# Interface chemistry of a minibinder designed against VP0761

The target was the UPF0319 protein VP0761 from *Vibrio parahaemolyticus* serotype O3:K6.

Target sequence as modelled: AQLTLQKELVPRVINGEFVYPEWISDNNSIELKDGENQLAVTVGQIVFEDGKRRKFDSQPLLLEFDAEKDAELSLTYKTFRTIEEAKAFELDPKVVLKDKNGKEVDFSMVQLRKGGLQGFRDYEREVADYNNAVNKQATKSSIAQSPAVTKTLKESFNELSREEQQEFMQWAMRNLK

The starting binder, a 63-residue miniprotein with two helices: SAAERFRIMMQIIIIDERIDILLARLKELKRAGDPAYEPEIEQILKTLYELYKQVRALKRALN

Structure prediction before any mutation:
């Protein structure tokens, strides 16, 4: 799968890996894997502040989406002109993901906020920390939520030893509704 | 310390400028399409990889 980004959208981390600038083709495209993808992007554009040109670098947006095999996706946003519009973007960032036919593709998005100068951030670490936090929360939730956990454990059942399978079946019997 | 953080930030700025110069040269060489440039292209890619590693380590030290 392939993603083409609007020129102001800078890919920083793809699927946990630093995006090397030479991976970006002349038409501002990067490769995606088929299936689930995670992408951190920033907006870089010129804005006006008090009549002067200023370089605006956004907080990173962490997108998660599914890419069908051989999908050709595009990521865009509405450019803006002033520092006030840039601040509004930071409060409520909006981007659009589309397939090659112009149909919008669903995605989830979170903004990774940190104060200070954006050019000195460690985006790789920030994405890794986000994923670790989400993984710990999902693991805790799975343990606490019985019906979904039973189905998940069932998928692993065939790899268990006979004793472990028996213990699982005893647990399952005790937790039937 | 504040002095150490400032020094690291200056190092990042300097390396970023060098990266920009190399990326511009790389683009120029690739656009020319002459196989005689392949050794220079390979050397630029190796240098860029090391510079990215240095910047990434410096940013980790700041954060």
């Amino acid at each position: 799968a392939q993603l083409t980004l609007q020129k102001e959208l800078v890919p920083r981390v793809i699927n946990g890996e630093f995006v090397y600038p030479e991976w970006i083709s002349d038409n501002n495209s990067i490769e995606l894997k088929d299936g689930e993808n995670q992408l951190a992007v920033t907006v870089g554009q010129i804005v006006f502040e008090d009549g002067k040109r200023r370089k605006f670098d956004s907080q990173p947006l962490l997108l998660e989406f599914d890419a069908e095999k051989d999908a050709e996706l595009s990521l865009t946003y509405k450019t803006f002109r002033t520092i006030e519009e840039a601040k509004a973007f930071e409060l409520d960032p909006k981007v659009v993901l589309k397939d090659k036919n112009g149909k919008e593709v669903d995605f989830s998005m979170v903004q990774l906020r940190k104060g200070g100068l954006q050019g000195f951030r460690d985006y790789e670490r920030e994405v890794a920390d986000y994923n670790n936090a989400v993984n710990k929360q999902a693991t805790k939730s799975s343990i606490a939520q019985s019906p979904a956990v039973t189905k998940t454990l069932k998928e692993s059942f065939n790899e268990l030893s006979r004793e472990e399978q028996q213990e699982f079946m005893q647990w399952a019997m005790r937790n039937l509704k | 310390s504040a002095a150490e953080r400032f020094r690291i930030m200056m190092q990042i700025i300097i390396i970023d400028e060098r990266i920009d110069i190399l990326l511009a040269r790389l683009k120029e060489l690739k656009r020319a399409g002459d196989p005689a440039y392949e050794p220079e292209i390979e050397q630029i890619l190796k240098t860029l990889y090391e510079l990215y590693k240095q910047v990434r380590a410096l940013k980790r030290a700041l954060n």

The initial site comprised two patches of the target. One combined the rings of F18, Y20 and P21 with the acidic E22, and was met by binder residues L23, L45, Y49, Y52 and R56. The other centred on target F120, which lay against binder M9, I12, I13, K59 and L62. All structures and outcomes were computed rather than measured, with each effect inferred by comparing predicted interfaces. Every design was built from, and judged against, the best sequence found up to that point, termed the template.

## The Y20 patch and the target's C-terminal helices

Introducing R to K at positions 18 and 31 and L to K at position 45 lowered the predicted affinity. Positions 18 and 31 had no stable contact with the target before or after. L45 had rested against target E22, whereas the lysine did not, and binder N63 lost its hydrogen bond to target K114. These losses may have outweighed new contacts along the first helix, and the starting sequence remained the template.

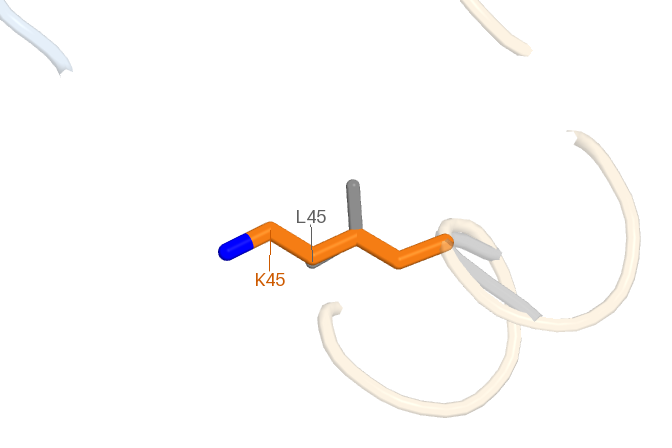
L to K at position 45, with the old binder overlaid on the new pose, the old side chain gray and the new one orange; target residues, blue in other close-ups, are too distant to appear. The close-ups each come from a single predicted structure, whose polar contacts are dashed; the text goes by what most predictions agree on, which may be fewer bonds.

The design carrying F to M at position 6, Y to M at position 49 and K to D at position 53 was predicted to be a slightly stronger binder, and became the template. Unlike the phenylalanine, M6 settled among target L153, S156, F157 and L160, a largely nonpolar surface suited to a flexible hydrophobic chain. M49 kept the contact with target Y20 and added E22, while D53 formed a hydrogen bond to Y20 that the lysine had not. The small gain could not be assigned to any one mutation.

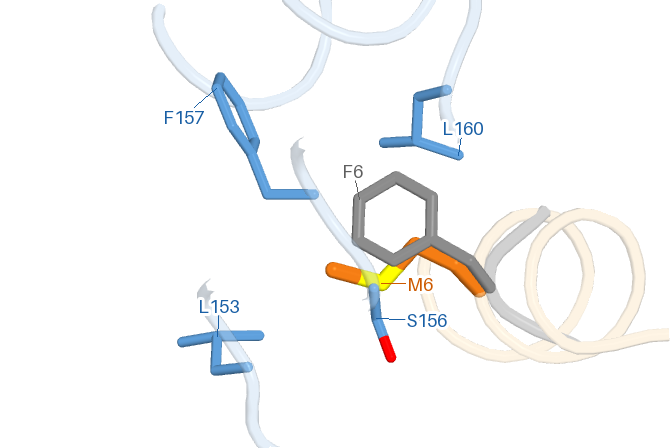
F to M at position 6 beside target L153, S156, F157 and L160, with the old binder overlaid on the new pose.

With I to M at position 19 and M to F at position 49, predicted affinity fell far below that of the template. I19 had made no lasting target contact, while M49 had lain against target Y20 and E22. The new complex could not be modelled reliably, so contacts offered no explanation.

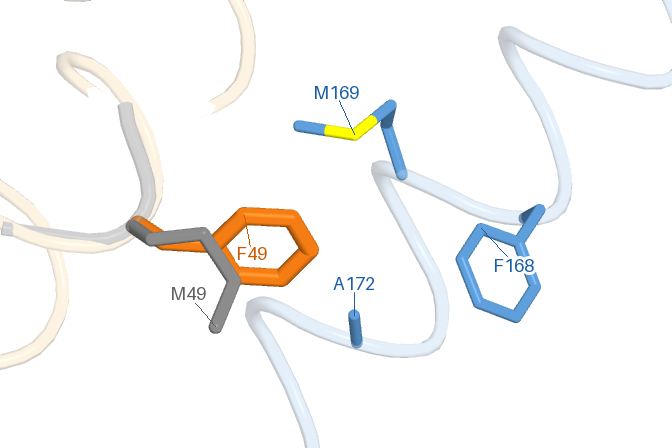
M to F at position 49 with target F168, M169 and A172, the old binder overlaid on the new pose.

As a result of I to L at position 12, D to Y at position 53 and R to I at position 56, computed affinity dropped sharply. The binder's placement became uncertain. In the template, I12 had touched target F120, D53 and R56 had hydrogen-bonded to target Y20, and R56 had paired with target E124. Isoleucine can form neither of the arginine's polar interactions, which plausibly contributed.

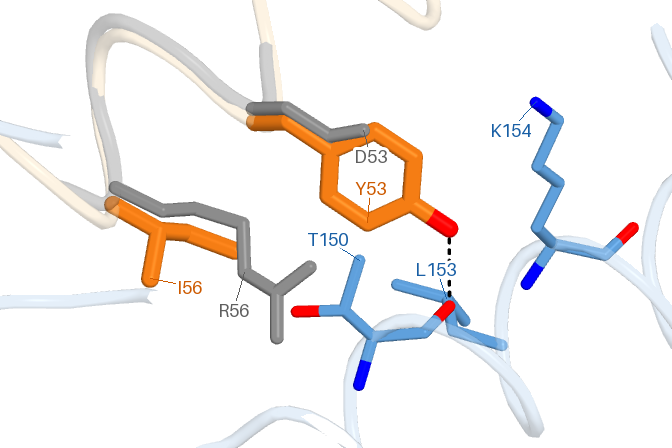
D to Y at position 53 and R to I at position 56 with target T150, L153 and K154, the old binder overlaid on the new pose.

Relative to the template, L to K at position 45 with M to Y at position 49 gave a slightly poorer predicted binder. K45 only grazed target E22, and Y49 retained the methionine's partners, Y20 and E22. The cost may have arisen elsewhere, as binder M6 withdrew from target L153 and F157, and binder K59 lost its hydrogen bond to the backbone of target G119.

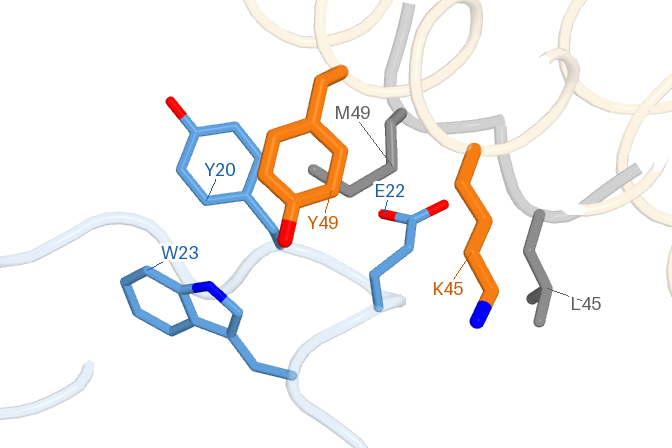
M to Y at position 49 and L to K at position 45 near target Y20, E22 and W23.

Introducing M to F at position 6, D to E at position 20 and M to P at position 49 left predicted affinity about the same. F6 met target L160 and F168, E20 gained a salt bridge to target K55, and P49 kept target Y20 but not E22. Although proline usually strains a helix, gains and losses apparently balanced, and the template was retained.

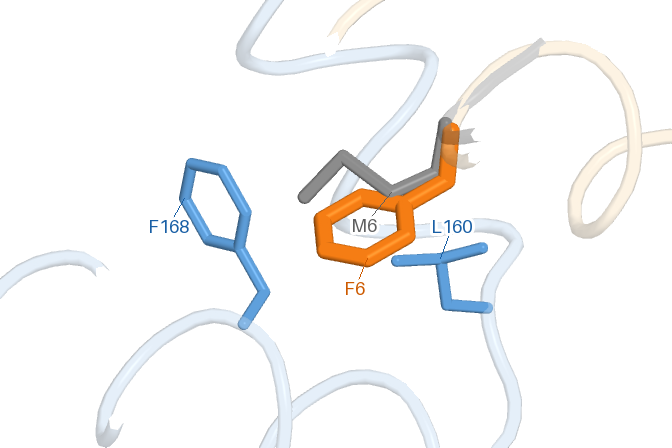
M to F at position 6 beside target L160 and F168, with the old binder overlaid on the new pose.

The design with M to A at position 6, P to K at position 39 and M to I at position 49 was modelled as neither stronger nor weaker, and was not adopted. Alanine gave up all the contacts of M6, position 39 stayed off the interface, and I49 still touched target Y20. The methionine at position 6 therefore seemed to contribute less than its extensive packing suggested.

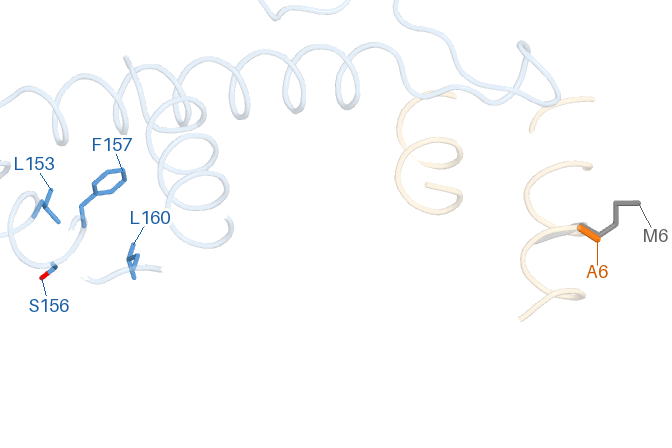
M to A at position 6 with target L153, S156, F157 and L160.

## Target E22 and the binder's N-terminus

With R to K at position 18 and L to K at position 26, predicted affinity increased, and both mutations were carried forward. Position 18 still had no target partner, but K26 formed a salt bridge with target E22 where leucine had made no stable contact. This charge pairing may have helped, although it was not tested alone.

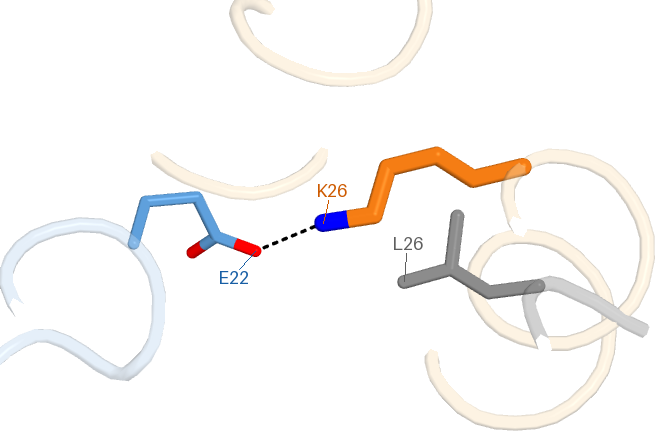
L to K at position 26 beside target E22.

Following A to N at position 2, A to Y at position 3 and R to N at position 60, computed affinity decreased. N2 hydrogen-bonded to target K151, Y3 lay against target L160, E167 and F168, and the backbone of N60 bonded to target D122 and R125. The original residues had scarcely engaged the target, so the contacts did not explain the decline.

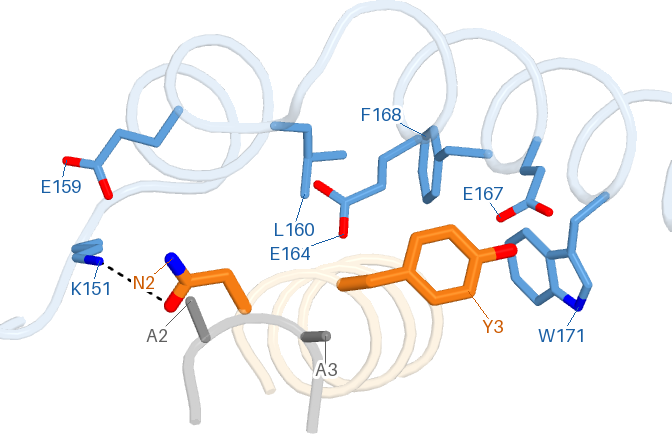
A to Y at position 3 and A to N at position 2 near target K151, L160, E167 and F168.

Compared with the template, A to L at position 3, L to K at position 45 and L to R at position 48 made a better predicted binder, which became the new template. L3 reached target E167 and F168, as alanine had not, and K45 preserved the contact with target E22. Where L48 had only brushed E22, R48 lay against it and formed a salt bridge. Since both earlier designs containing K45 had fared worse, L3 and R48 were the likelier contributors.

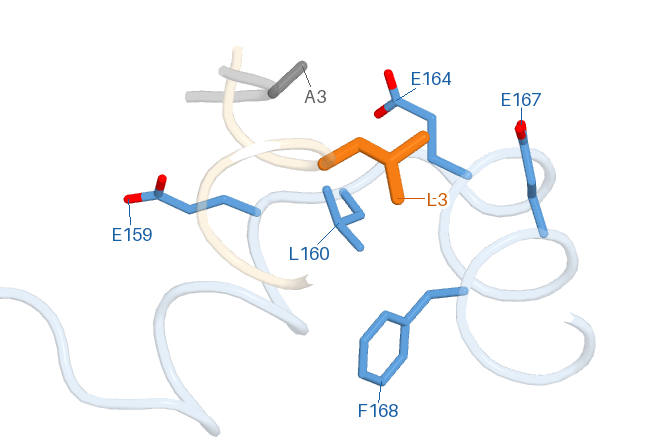
A to L at position 3 near target L160, E164, E167 and F168.

## The nonpolar face and its polar borders

Introducing M to L at position 6 and P to A at position 39 roughly maintained predicted affinity, and the template stood. Leucine met the same target residues as methionine, L153, S156, F157, L160 and F168, consistent with their similar size and hydrophobicity. Position 39 again lay outside the interface.

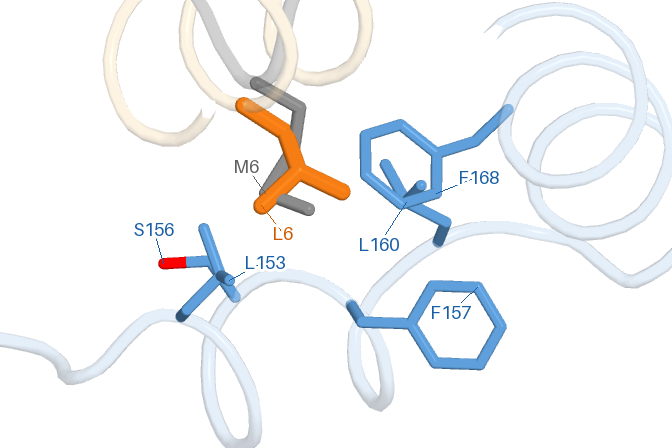
M to L at position 6 among target L153, S156, F157, L160 and F168.

The design combining M to T at position 9, K to R at position 26 and K to H at position 59 was predicted to be a far weaker binder. No dependable binding mode emerged. Previously, M9 had touched target F120 and L153, K26 had paired with target E22, and K59 had lain along target F120 and D122 while bonding to the G119 backbone. Arginine preserves the charge at position 26, so suspicion fell on the shorter side chains around F120.

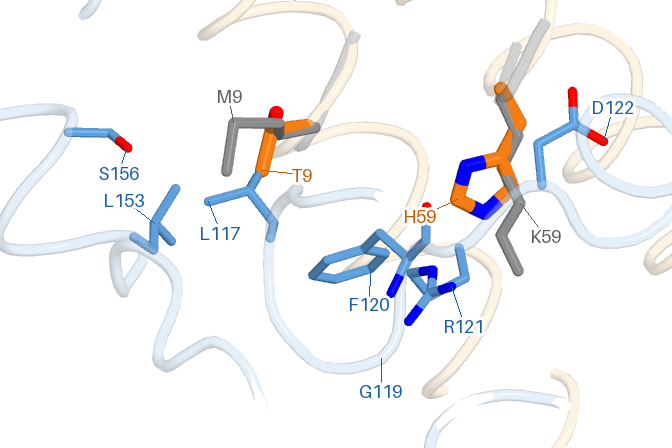
K to H at position 59 and M to T at position 9 with target G119, F120, D122 and L153.

For K to Y at position 30 with R to H at position 48, modelled affinity was greatly reduced. Tyrosine lost the salt bridge from K30 to target D26. H48 touched target P21 and E22, but a hydrogen bond replaced the salt bridge to E22. Two positive side chains had thus become largely neutral opposite acidic residues, a probable cause of the loss.

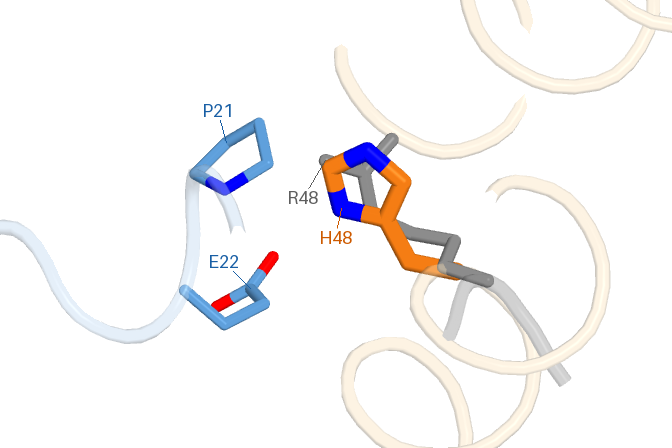
R to H at position 48 beside target P21 and E22.

As a result of R to K at position 7 and Y to H at position 52, predicted affinity declined. K7 stayed against target W171 but lacked the arginine's salt bridge to target E167. H52 kept target F18, Y20 and P21, though a smaller, more polar ring may cover them less well. Polar links to target E22, K114 and G119 also disappeared elsewhere, leaving the cause unresolved.

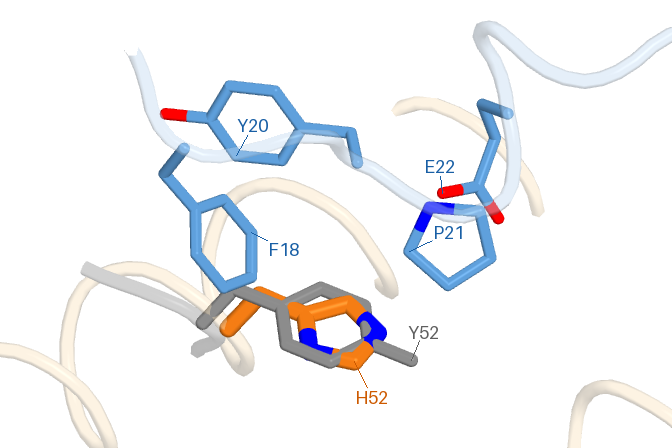
Y to H at position 52 beside target F18, Y20, P21 and E22.

Relative to the template, M to I at position 10, I to F at position 12 and M to V at position 49 produced a far poorer predicted binder. Each position kept its target partners: F168 and W171 for position 10, which added L153, F120 for position 12, and Y20 and E22 for position 49. However, binder I13 left target F120, binder K59 lost its bond to target G119, and binder R7 approached the like-charged target R174. The branched or bulkier replacements may have shifted how the helices were seated.

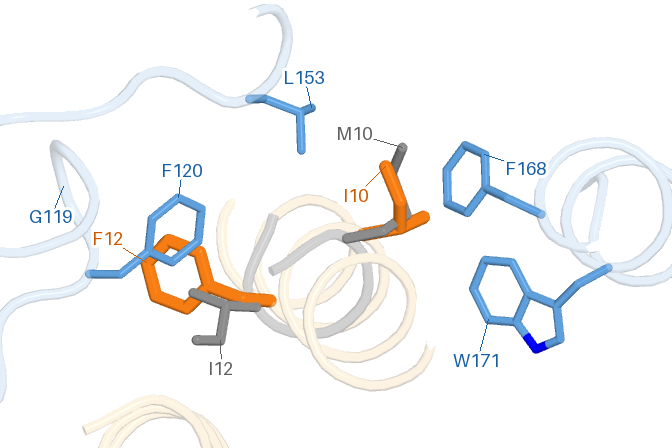
M to I at position 10 and I to F at position 12 near target F120, L153, F168 and W171.

Introducing M to D at position 6, E to S at position 17 and R to V at position 56 greatly lowered predicted affinity. The binder could not be placed with confidence. E17 had lacked a stable partner, but aspartate put a charge where M6 had faced nonpolar residues, and valine could not reproduce the bonds from R56 to target Y20 and E124. Either change could have been responsible.

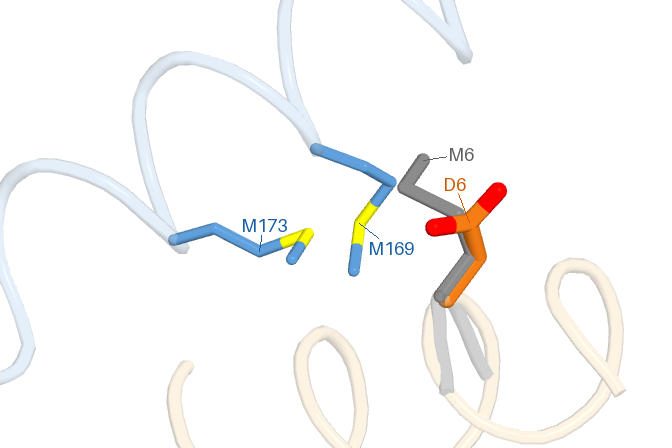
M to D at position 6 with target M169 and M173, the old binder overlaid on the new pose.

The design bearing M to Y at position 9, K to Q at position 45 and R to K at position 56 was computed to bind much more weakly. Y9 added target L117 to F120 and L153, but binder L62 lost F120 and binder M6 lost L153, possibly through crowding. Q45 still touched target E22. K56 kept the salt bridge to target E124 without the hydrogen bond to target Y20, suggesting that charge alone might not replace arginine.

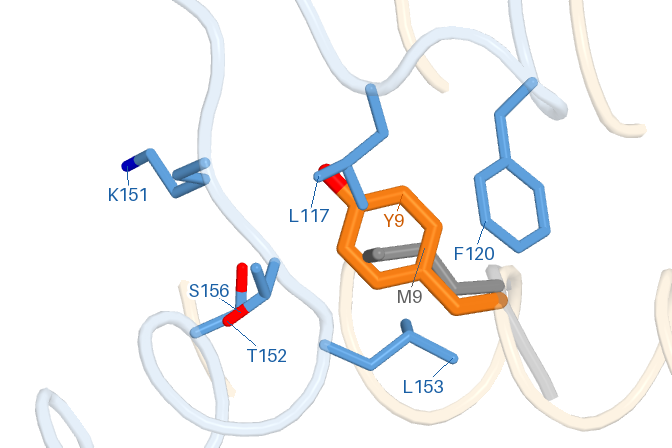
M to Y at position 9 near target L117, F120 and L153.

With M to L at position 6, E to D at position 17 and I to A at position 19, predicted affinity approximately matched that of the template, which was kept. Leucine again reproduced the methionine's contacts, and positions 17 and 19 remained unengaged. Binder K26 lost its salt bridge to target E22 while binder R5 gained hydrogen bonds to target S146 and P147, so that bridge appeared either dispensable here or compensated.

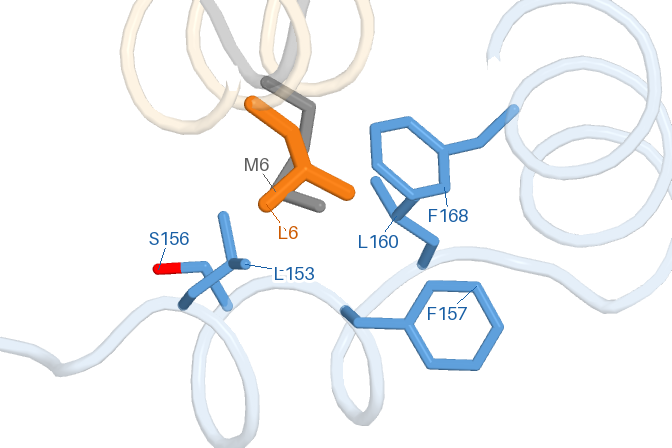
M to L at position 6 with target L153, S156, F157, L160 and F168.

After K to L at position 26, R to L at position 48 and D to K at position 53, computed affinity fell steeply. These reversions to the starting residues removed both salt bridges to target E22 and the hydrogen bond from D53 to target Y20. Binder K45 and M49 also parted from E22. The result supported the importance of these interactions as a group, without ranking them.

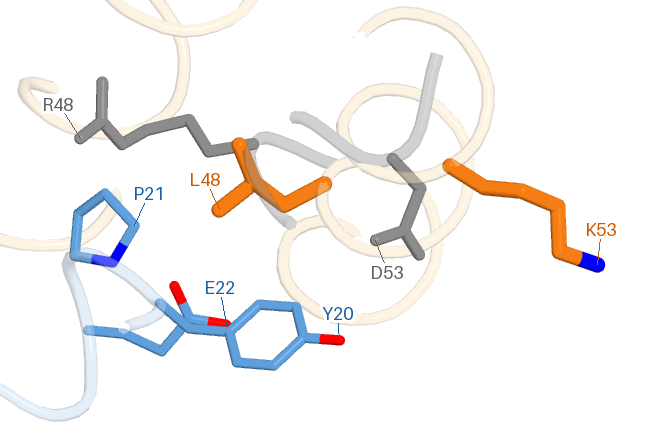
R to L at position 48 and D to K at position 53 near target Y20, P21 and E22.

## The interface as a whole

The best design was the template established by the mutations at positions 3, 45 and 48, and it was predicted to bind far better than the starting sequence. Its accumulated new residues were L3, M6, K18, K26, K45, R48, M49 and D53.

Final sequence: SALERMRIMMQIIIIDEKIDILLARKKELKRAGDPAYEPEIEQIKKTRMELYDQVRALKRALN

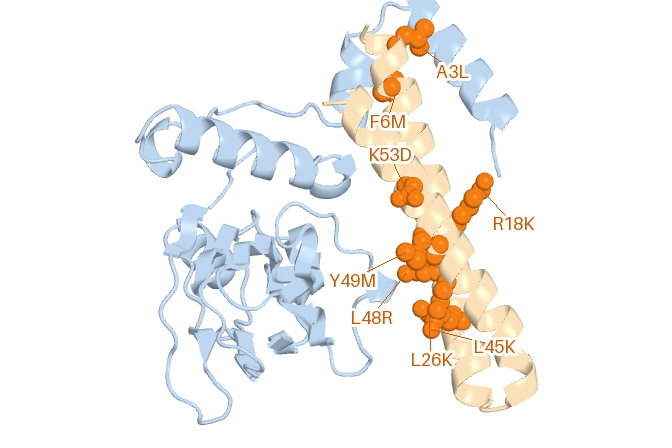
The final complex, with the target pale blue, the binder pale orange and side chains that differ from the start shown as orange spheres.

Because mutations were always made in groups, the preferences of individual positions remained inferences. The predictions favored positive side chains facing the target's acidic residues: binder R48 and, less certainly, K26 at E22, K30 at D26, and R7 at E167. Around target F18, Y20 and P21, they favored tyrosine at binder position 52, a hydrogen-bond acceptor at 53 and arginine at 56, which linked Y20 and E124. Target F120 was best served by binder M9, I12, I13 and L62 together with the long chain of K59, and the target's C-terminal helices by nonpolar binder residues such as L3 and M10.

Binder position 6 tolerated methionine, leucine, phenylalanine or alanine, and position 39 appeared permissive. The predictions disfavored designs that replaced R56, removed positive charges opposite target E22 and D26, placed an acid at position 6, or reshaped the side chains surrounding target F120. Overall, they favored matching charge and shape at these patches over simply adding contacts.